The target is a rhodanese-related sulfurtransferase from Thioalkalivibrio.

Target sequence (residues cited without a prefix): MSRFEERITRLEQTLPHVEPAELARWREAGEPLLLVDVRQPEEAQGASIEGAVNIPRPKLEASIESHLEDPAQPVVVFCGGRGRSHLVAESLRAMDIDARVLRGGSAAWQEYCGGSGSNPNPG

Starting antibody Fv (chains H: and L:, each numbered sequentially): VH: EVQLVQSGAEVKKPGSSVKVSCKASGGSFRKSIISWVRQAPGQGLEWMGVIIPIFGTTNYAQKFQGRVTITADESTSTAYMELSSLRSEDTAVYYCARIRRSSRGLSYWGQGTLVTVSS VL: NFMLTQPHSVSESPGKTVTISCTRSSGSITSDLVQWYQQRPGSAPTTVIYETTKRPSGVPDRFSGSIDSSSNSASLTISGLKTEDEADYYCQSHESTKLIVVFGGGTKLTVL

Folding the sequences together gives this model.
Amino acid sequence: MSRFEERITRLEQTLPHVEPAELARWREAGEPLLLVDVRQPEEAQGASIEGAVNIPRPKLEASIESHLEDPAQPVVVFCGGRGRSHLVAESLRAMDIDARVLRGGSAAWQEYCGGSGSNPNPG
Amino acid sequence: EVQLVQSGAEVKKPGSSVKVSCKASGGSFRKSIISWVRQAPGQGLEWMGVIIPIFGTTNYAQKFQGRVTITADESTSTAYMELSSLRSEDTAVYYCARIRRSSRGLSYWGQGTLVTVSS
Amino acid sequence: NFMLTQPHSVSESPGKTVTISCTRSSGSITSDLVQWYQQRPGSAPTTVIYETTKRPSGVPDRFSGSIDSSSNSASLTISGLKTEDEADYYCQSHESTKLIVVFGGGTKLTVL
Repeated sequence: MSRFEERITRLEQTLPHVEPAELARWREAGEPLLLVDVRQPEEAQGASIEGAVNIPRPKLEASIESHLEDPAQPVVVFCGGRGRSHLVAESLRAMDIDARVLRGGSAAWQEYCGGSGSNPNPG
Repeated sequence: EVQLVQSGAEVKKPGSSVKVSCKASGGSFRKSIISWVRQAPGQGLEWMGVIIPIFGTTNYAQKFQGRVTITADESTSTAYMELSSLRSEDTAVYYCARIRRSSRGLSYWGQGTLVTVSS
Repeated sequence: NFMLTQPHSVSESPGKTVTISCTRSSGSITSDLVQWYQQRPGSAPTTVIYETTKRPSGVPDRFSGSIDSSSNSASLTISGLKTEDEADYYCQSHESTKLIVVFGGGTKLTVL
């Protein structure tokens, strides 16, 4: 296991996570959360989560507070899967921001939405 | 470094009001989240409410809605809790503490203020 | 709203291990972070566990926090008990995205 992978695995054990189903429930209930896609704009284009703001990693710490309507508002960060979002969440939590990681990133969200919104063909 | 210093003990009659102060030093008071918690003799901790001074935003526990008012004065870095229509069961130690945004936990507790309600 | 239920009292001998439970009545214990406070008589509470499992600087590593999803509970475990650990212990969580604090009822720990 690489040193990077060891670090991400450790962060997965210590950071708070939001499951796709939980995020869906919060959005349906109108909970005041900020959803942040930390990928580069090219990656987020056309393949992000509806309502997410795209703030790439280099700009994130400097700009995040201007996106918060309420200083106690939870921030849910994601990338394509795992890695960047975990590093970002750790950084934001060091700034005393309630940052949480969407587990499995945009890929897991797409799978949840496809599975939950699909019309299954049972035969 | 954050310290919270509360006003001194008070003795009150039923039906009156009490206003407890909580002065902050160190850190940014404006962006703080200040919570009030009380503890009756021999009882557990009871959350009363919270204020976010920069916005003046408050949230009160349902039990105290209508009787509690939490305010802040940025110029003195002081939060206040006022409880009206006092009863004997309001006899308690009243604490202020900061809520950390990341954990939603209470840290930097004040020393507590004993309020005694007796006729 | 949910409640956090703790045992009223626990006791154990010096050098032994005690576990104090904190059971959430509705919603999942994993939905929000759990804090644990120690309170000695006449003093304000102090944090011994934050964010469910983390210790503040200065808290001995014999204090640990954990979650059991199957029982919907958090636990504070104190190993190698010392007489100075005799205190009241409270768990605390919050409602989802709101600034609404929920305390457990508290547990009196007696070290015999």

All structures and binding outcomes here are computed predictions, not measurements.

After H:Arg100→Asn + L:Leu33→Phe + L:His94→Arg, the binder is predicted to lose affinity relative to the starting design, our first reference. H:Arg100 forms a salt bridge with target Asp96, which neutral asparagine cannot do, while both original light-chain residues only graze the target. The missing charge is a plausible cause, but the variant has no reliable pose to confirm it.

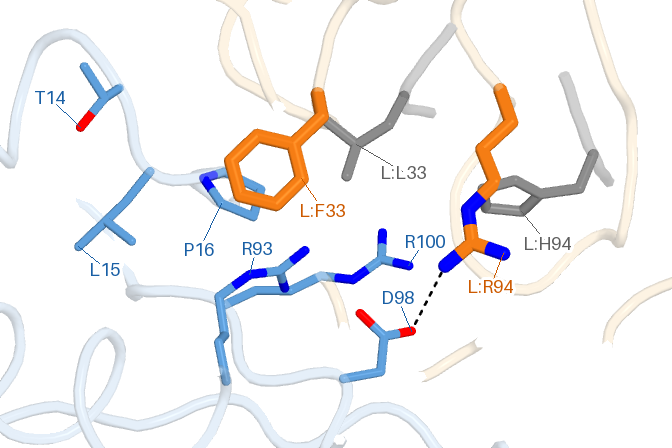
L:Leu33→Phe and L:His94→Arg near Pro16, Arg93 and Arg100, with old side chains gray, new ones orange and target residues blue. The close-ups each come from a single predicted structure, whose polar contacts are dashed; the text follows the consensus of the predictions, so the two can differ.

In comparison to the reference, the binder carrying H:Arg104→Met + L:Thr97→Ile shows a predicted loss of affinity. H:Arg104 pairs with Asp98 and hydrogen-bonds to the Ala72 backbone, while L:Thr97 hydrogen-bonds to Glu31. The nonpolar replacements cannot supply these bonds, which may be why no dependable complex emerges.

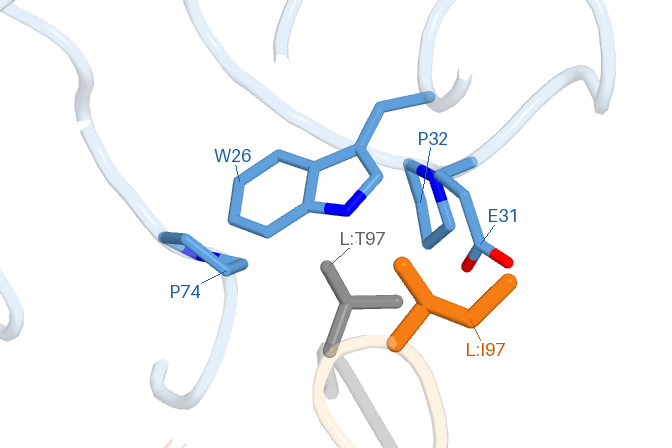
L:Thr97→Ile near Trp26, Glu31 and Pro74, laid onto the reference pose.

Relative to the reference, H:Arg100→Pro + L:Asp32→Ser + L:Thr97→Asp is predicted to disfavor complex formation. Without a trustworthy pose, we reason from chemistry: proline removes the Asp96 salt bridge and constrains CDR-H3, while aspartate brings a negative charge toward Glu31.

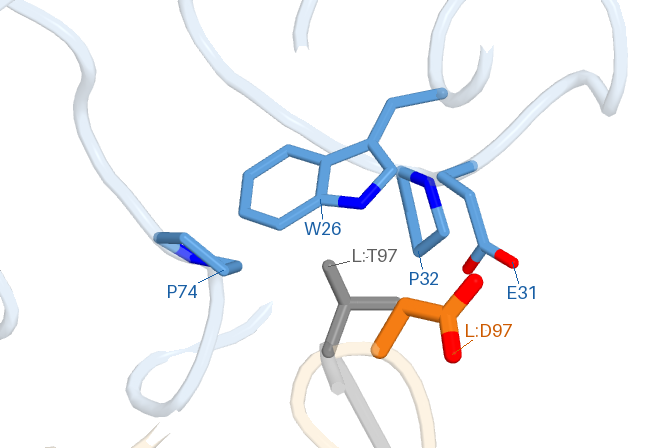
L:Thr97→Asp near Trp26 and Glu31, laid onto the reference pose.

The H:Ser103→Tyr + L:Thr97→Ile variant is predicted to bind more tightly, and it becomes the reference. In CDR-L3, isoleucine gives up the hydrogen bond to Glu31 but packs against that residue and target Arg100, while still touching Trp26 and Pro74. A nonpolar side chain plausibly suits these two rings. H:Tyr103, like the serine, only brushes Arg93, though neither mutation is isolated. Since this isoleucine also accompanied H:Arg104→Met, that earlier loss probably reflects the missing arginine.

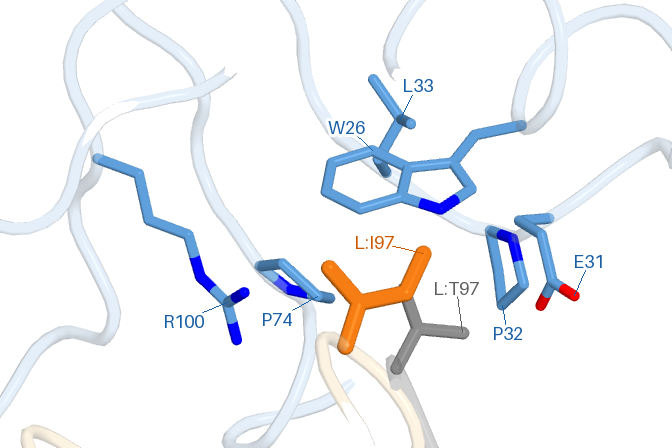
L:Thr97→Ile among target Trp26, Glu31, Pro74 and Arg100.

After H:Ile52→Leu + H:Phe55→Lys, predicted affinity is about level with the reference, which stays. In CDR-H2, leucine keeps the Pro71 contact and adds Asp70. Lysine loses phenylalanine's contact with Pro71 but still lies along Glu69 and Asp70, and it hydrogen-bonds to the Glu69 backbone. These exchanges may roughly cancel.

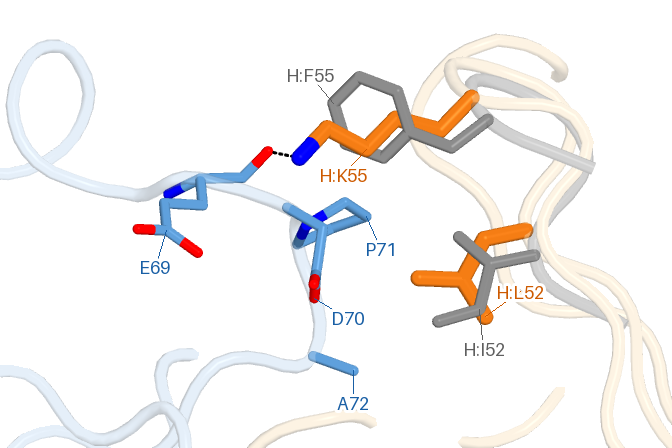
H:Ile52→Leu and H:Phe55→Lys beside Glu69, Asp70 and Pro71.

Compared with the reference, the binder carrying H:Arg100→Asn + H:Arg101→Ile + L:Thr52→Asn shows a large predicted loss of affinity. Both arginines form salt bridges with Asp96, whereas L:Thr52 has no stable contact. The variant cannot be placed confidently, perhaps because Asp96 loses both positive partners at once.

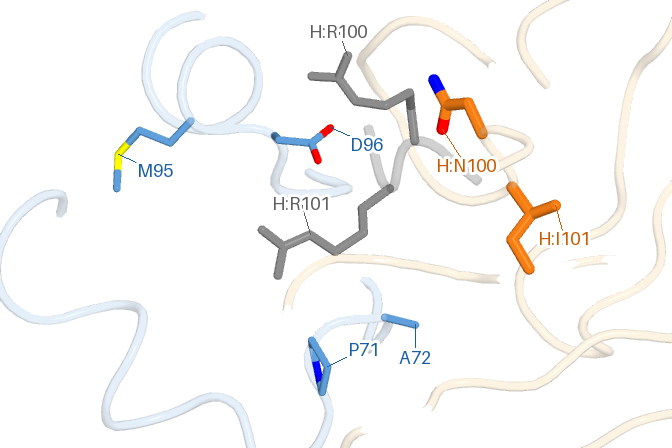
H:Arg100→Asn and H:Arg101→Ile near Pro71 and Asp96, laid onto the reference pose.

Relative to the reference, H:Arg101→Ile + L:Asp32→Asn + L:Thr53→Ile is predicted to strongly favor complex formation, and all three mutations pass into the new reference. H:Ile101 gives up a salt bridge and side-chain hydrogen bonds. However, it keeps its backbone bond to Asp96, still packs against Pro71 and Asp96, and adds Ala72. Elsewhere, H:Lys31 gains a salt bridge with Glu65, H:Ser102 packs against Arg93, and L:Ile97 leaves Pro74.

The two new light-chain residues make little contact, so H:Ile101 is the likeliest contributor, though this is unproven. Unlike the previous variant, this one retains H:Arg100, suggesting that one arginine can satisfy Asp96 while its neighbor covers nonpolar surface.

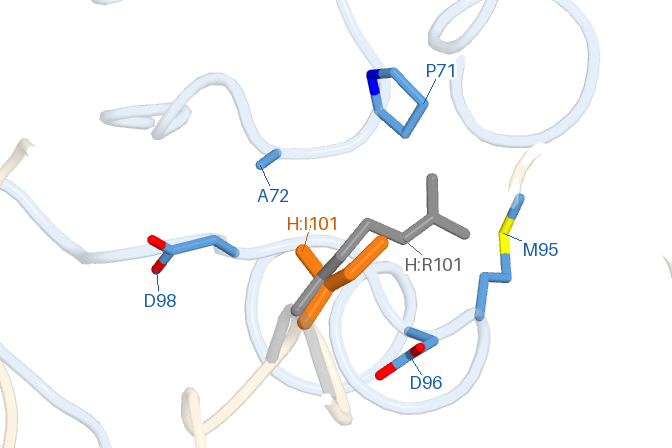
H:Arg101→Ile beside Pro71, Ala72 and Asp96.

The H:Ile54→Leu + H:Tyr103→Arg + L:Ile97→Asn variant is predicted to bind far less tightly than the reference. It reshapes a residue that rests on Pro71, adds positive charge near Arg93 and offers Trp26 a polar amide. With no credible pose, these effects cannot be separated.

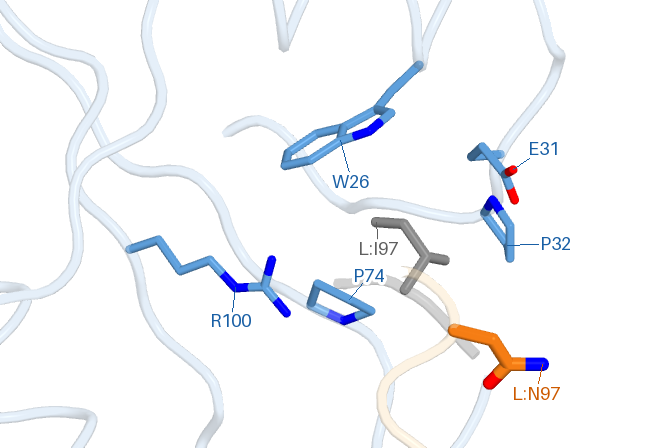
L:Ile97→Asn near Trp26 and Glu31, laid onto the reference pose.

After H:Lys31→His + H:Phe55→Tyr + H:Arg100→Tyr, predicted affinity falls far below that of the reference. No convincing complex is found. The likely costs are the salt bridges to Glu65 and Asp96, while the effect of an added hydroxyl beside the Glu69–Pro71 loop is unknown.

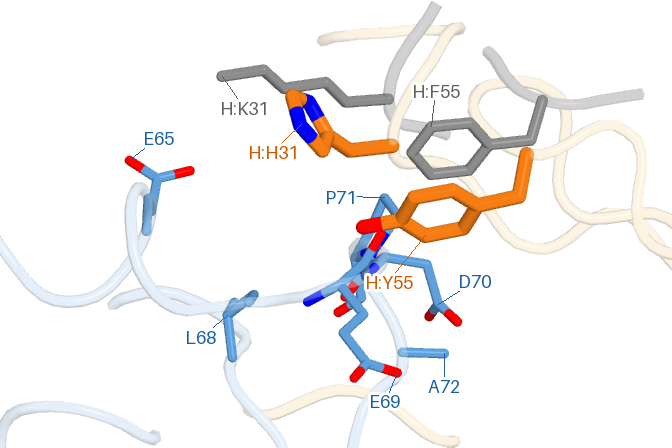
H:Lys31→His and H:Phe55→Tyr near Glu65, Glu69 and Pro71, laid onto the reference pose.

In comparison to the reference, the binder carrying H:Ser102→Thr + L:Leu99→Val shows a large loss of computed affinity. Serine hydrogen-bonds to Asp96 through both backbone and side chain. Threonine loses both bonds, though it keeps the backbone bond to Arg93, and the shorter valine scarcely reaches Ala72. H:Ile101 also loses its Ala72 contact and Asp96 backbone bond, and the Glu65 salt bridge disappears. Even conservative mutations can apparently unsettle a closely fitted interface.

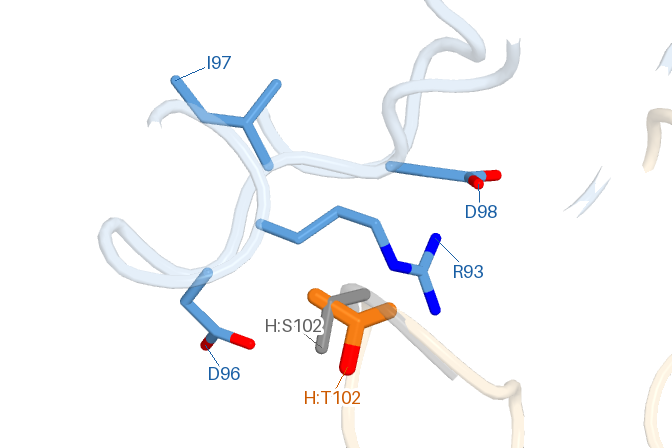
H:Ser102→Thr beside Arg93 and Asp96.

Relative to the reference, H:Phe55→Asn + H:Ile101→His + H:Ser102→Asp is predicted to strongly disfavor complex formation. Histidine preserves isoleucine's contacts and adds a hydrogen bond to Asp96, so suspicion falls on the other two. Asparagine gives up the aromatic packing along Glu69–Pro71, and aspartate replaces a hydrogen-bond donor with a like charge beside Asp96.

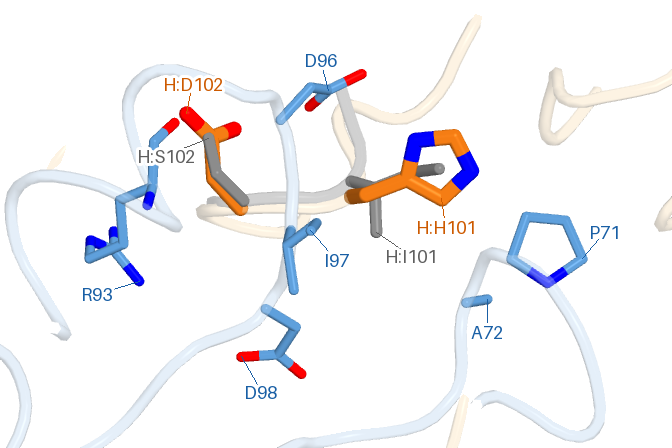
H:Ile101→His and H:Ser102→Asp near Pro71, Arg93 and Asp96.

The H:Arg104→Met + L:Ser96→Tyr variant is expected to bind less tightly than the reference. Methionine makes no lasting contact where arginine held Asp98 and Ala72. Tyrosine packs against Trp26, Pro74 and target Arg100 but lacks serine's backbone bond to the last, and L:Leu99 slips off Ala72. The new contacts seemingly do not repay the lost ones.

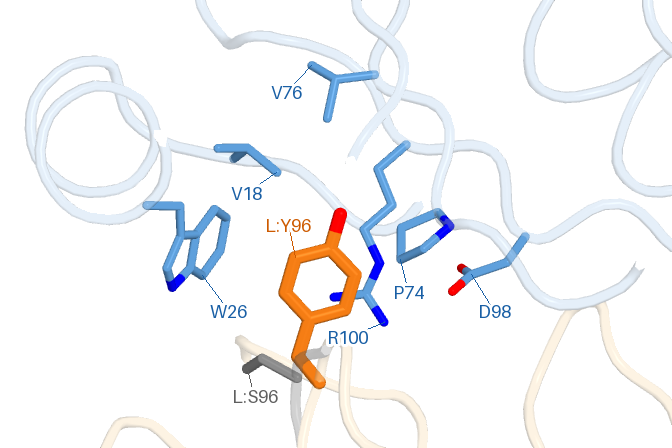
L:Ser96→Tyr among target Trp26, Pro74 and Arg100.

After H:Ile33→Tyr + H:Phe55→Leu + H:Ile101→Phe, the binder shows a steep predicted drop in affinity from the reference. Both isoleucines touch Ala72, so two aromatic rings may crowd that spot, while leucine offers the adjoining loop less surface. No reliable pose is available to check this.

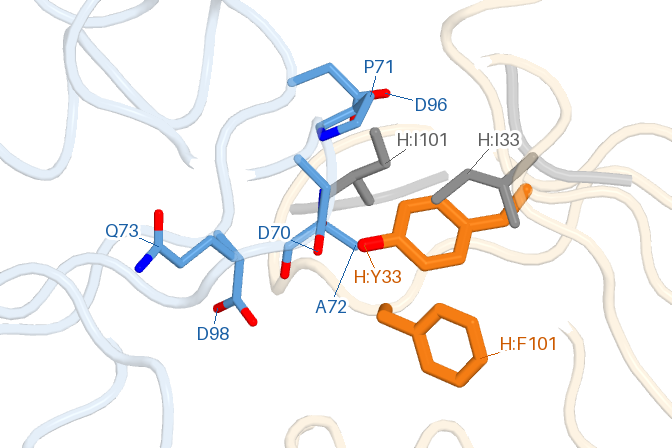
H:Ile33→Tyr and H:Ile101→Phe around Pro71 and Ala72, laid onto the reference pose.

Compared with the reference, the binder carrying H:Ile101→Arg + H:Ser102→Ile + L:Leu99→Tyr shows a large predicted loss of affinity. Its placement is uncertain. Restoring arginine may undo the earlier gain, isoleucine lacks the hydroxyl that bonds to Asp96, and tyrosine may be too bulky against Ala72.

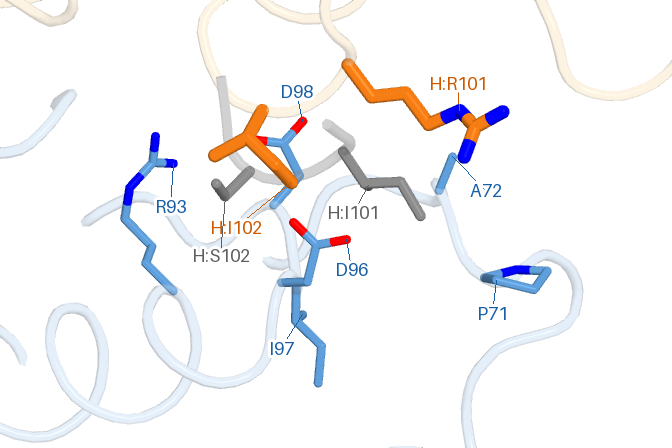
H:Ile101→Arg and H:Ser102→Ile near Ala72, Arg93 and Asp96.

Relative to the reference, H:Tyr103→Trp + L:Ile97→His + L:Leu99→Thr is predicted to disfavor complex formation. Tryptophan, like tyrosine, only skims Arg93. Histidine gains a hydrogen bond to Glu31 but leaves Trp26. Threonine hardly reaches Ala72, which also loses contact with H:Ile33 and H:Ile101. One new polar bond appears a poor trade for this much nonpolar packing.

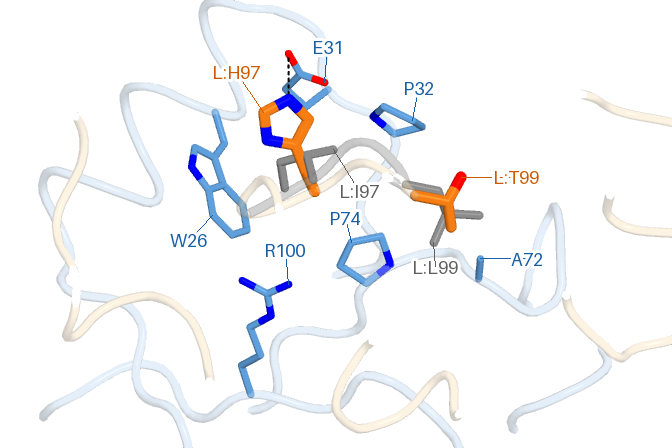
L:Ile97→His and L:Leu99→Thr near Trp26, Glu31 and Ala72.

The H:Arg100→Thr + L:Ser31→Lys + L:Ile97→Met variant is predicted to bind much less tightly than the reference. It removes the remaining salt bridge to Asp96 and puts a more flexible side chain by Trp26, while L:Ser31 has no steady contact to lose. The salt bridge is the leading suspect, although the pose is unresolved.

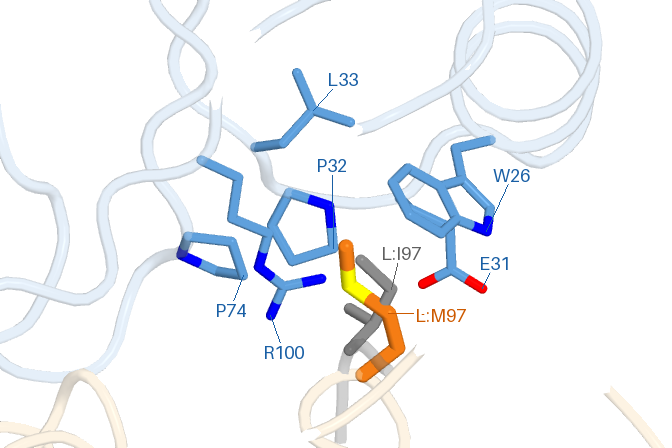
L:Ile97→Met near Trp26 and Glu31, laid onto the reference pose.

After H:Lys31→Arg + H:Ser102→Ile + L:Ile97→Arg, predicted affinity is far lower than that of the reference. Arginine could in principle still pair with Glu65. Losing the serine hydroxyl at Asp96 and putting a charge beside Trp26 seem likelier causes, but the modelled complex is too uncertain to tell.

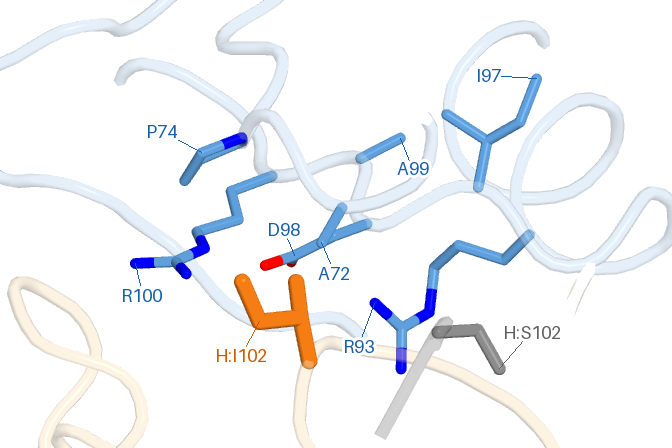
H:Ser102→Ile near Arg93 and Asp98, laid onto the reference pose.

The best design overall carries H:Arg101→Ile + H:Ser103→Tyr + L:Asp32→Asn + L:Thr53→Ile + L:Thr97→Ile. It is predicted to bind far better than the starting antibody, with a confidently modelled interface.

Final sequence: VH: EVQLVQSGAEVKKPGSSVKVSCKASGGSFRKSIISWVRQAPGQGLEWMGVIIPIFGTTNYAQKFQGRVTITADESTSTAYMELSSLRSEDTAVYYCARIRISYRGLSYWGQGTLVTVSS VL: NFMLTQPHSVSESPGKTVTISCTRSSGSITSNLVQWYQQRPGSAPTTVIYETIKRPSGVPDRFSGSIDSSSNSASLTISGLKTEDEADYYCQSHESIKLIVVFGGGTKLTVL

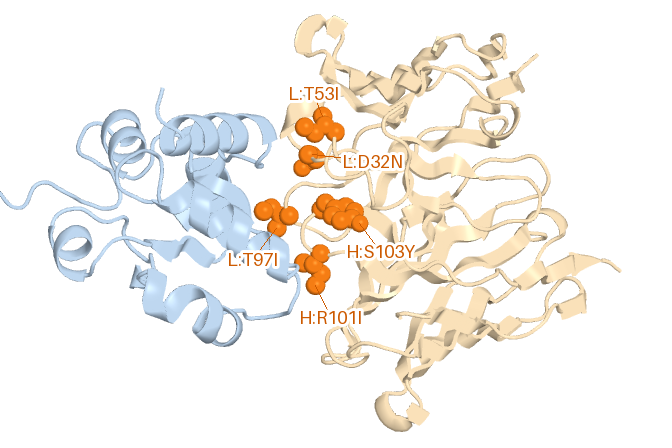
The whole final complex, with the target pale blue, the binder pale orange and the mutated side chains as orange spheres.

The predictions favor a binder that grips Asp96 and Asp98 through CDR-H3. That means arginines at H:100 and H:104 for salt bridges, a small hydrogen-bonding serine at H:102, and isoleucine at H:101 over Pro71 and Ala72. Around this core, they favor nonpolar packing on the Glu69–Ala72 loop from H:Ile33, H:Ile52, H:Ile54, H:Phe55 and L:Leu99, although leucine at H:52 together with lysine at H:55 is tolerated. L:Ser96 and L:Ile97 cover Trp26, while H:Lys31 and L:Glu51 pair with Glu65 and Arg93, respectively.

The changes to avoid, all inferred from combined mutations, are removing H:Arg100 or H:Arg104, enlarging or charging H:Ser102, shortening L:Leu99, crowding Ala72 with aromatic rings, and making L:Ile97 polar or charged.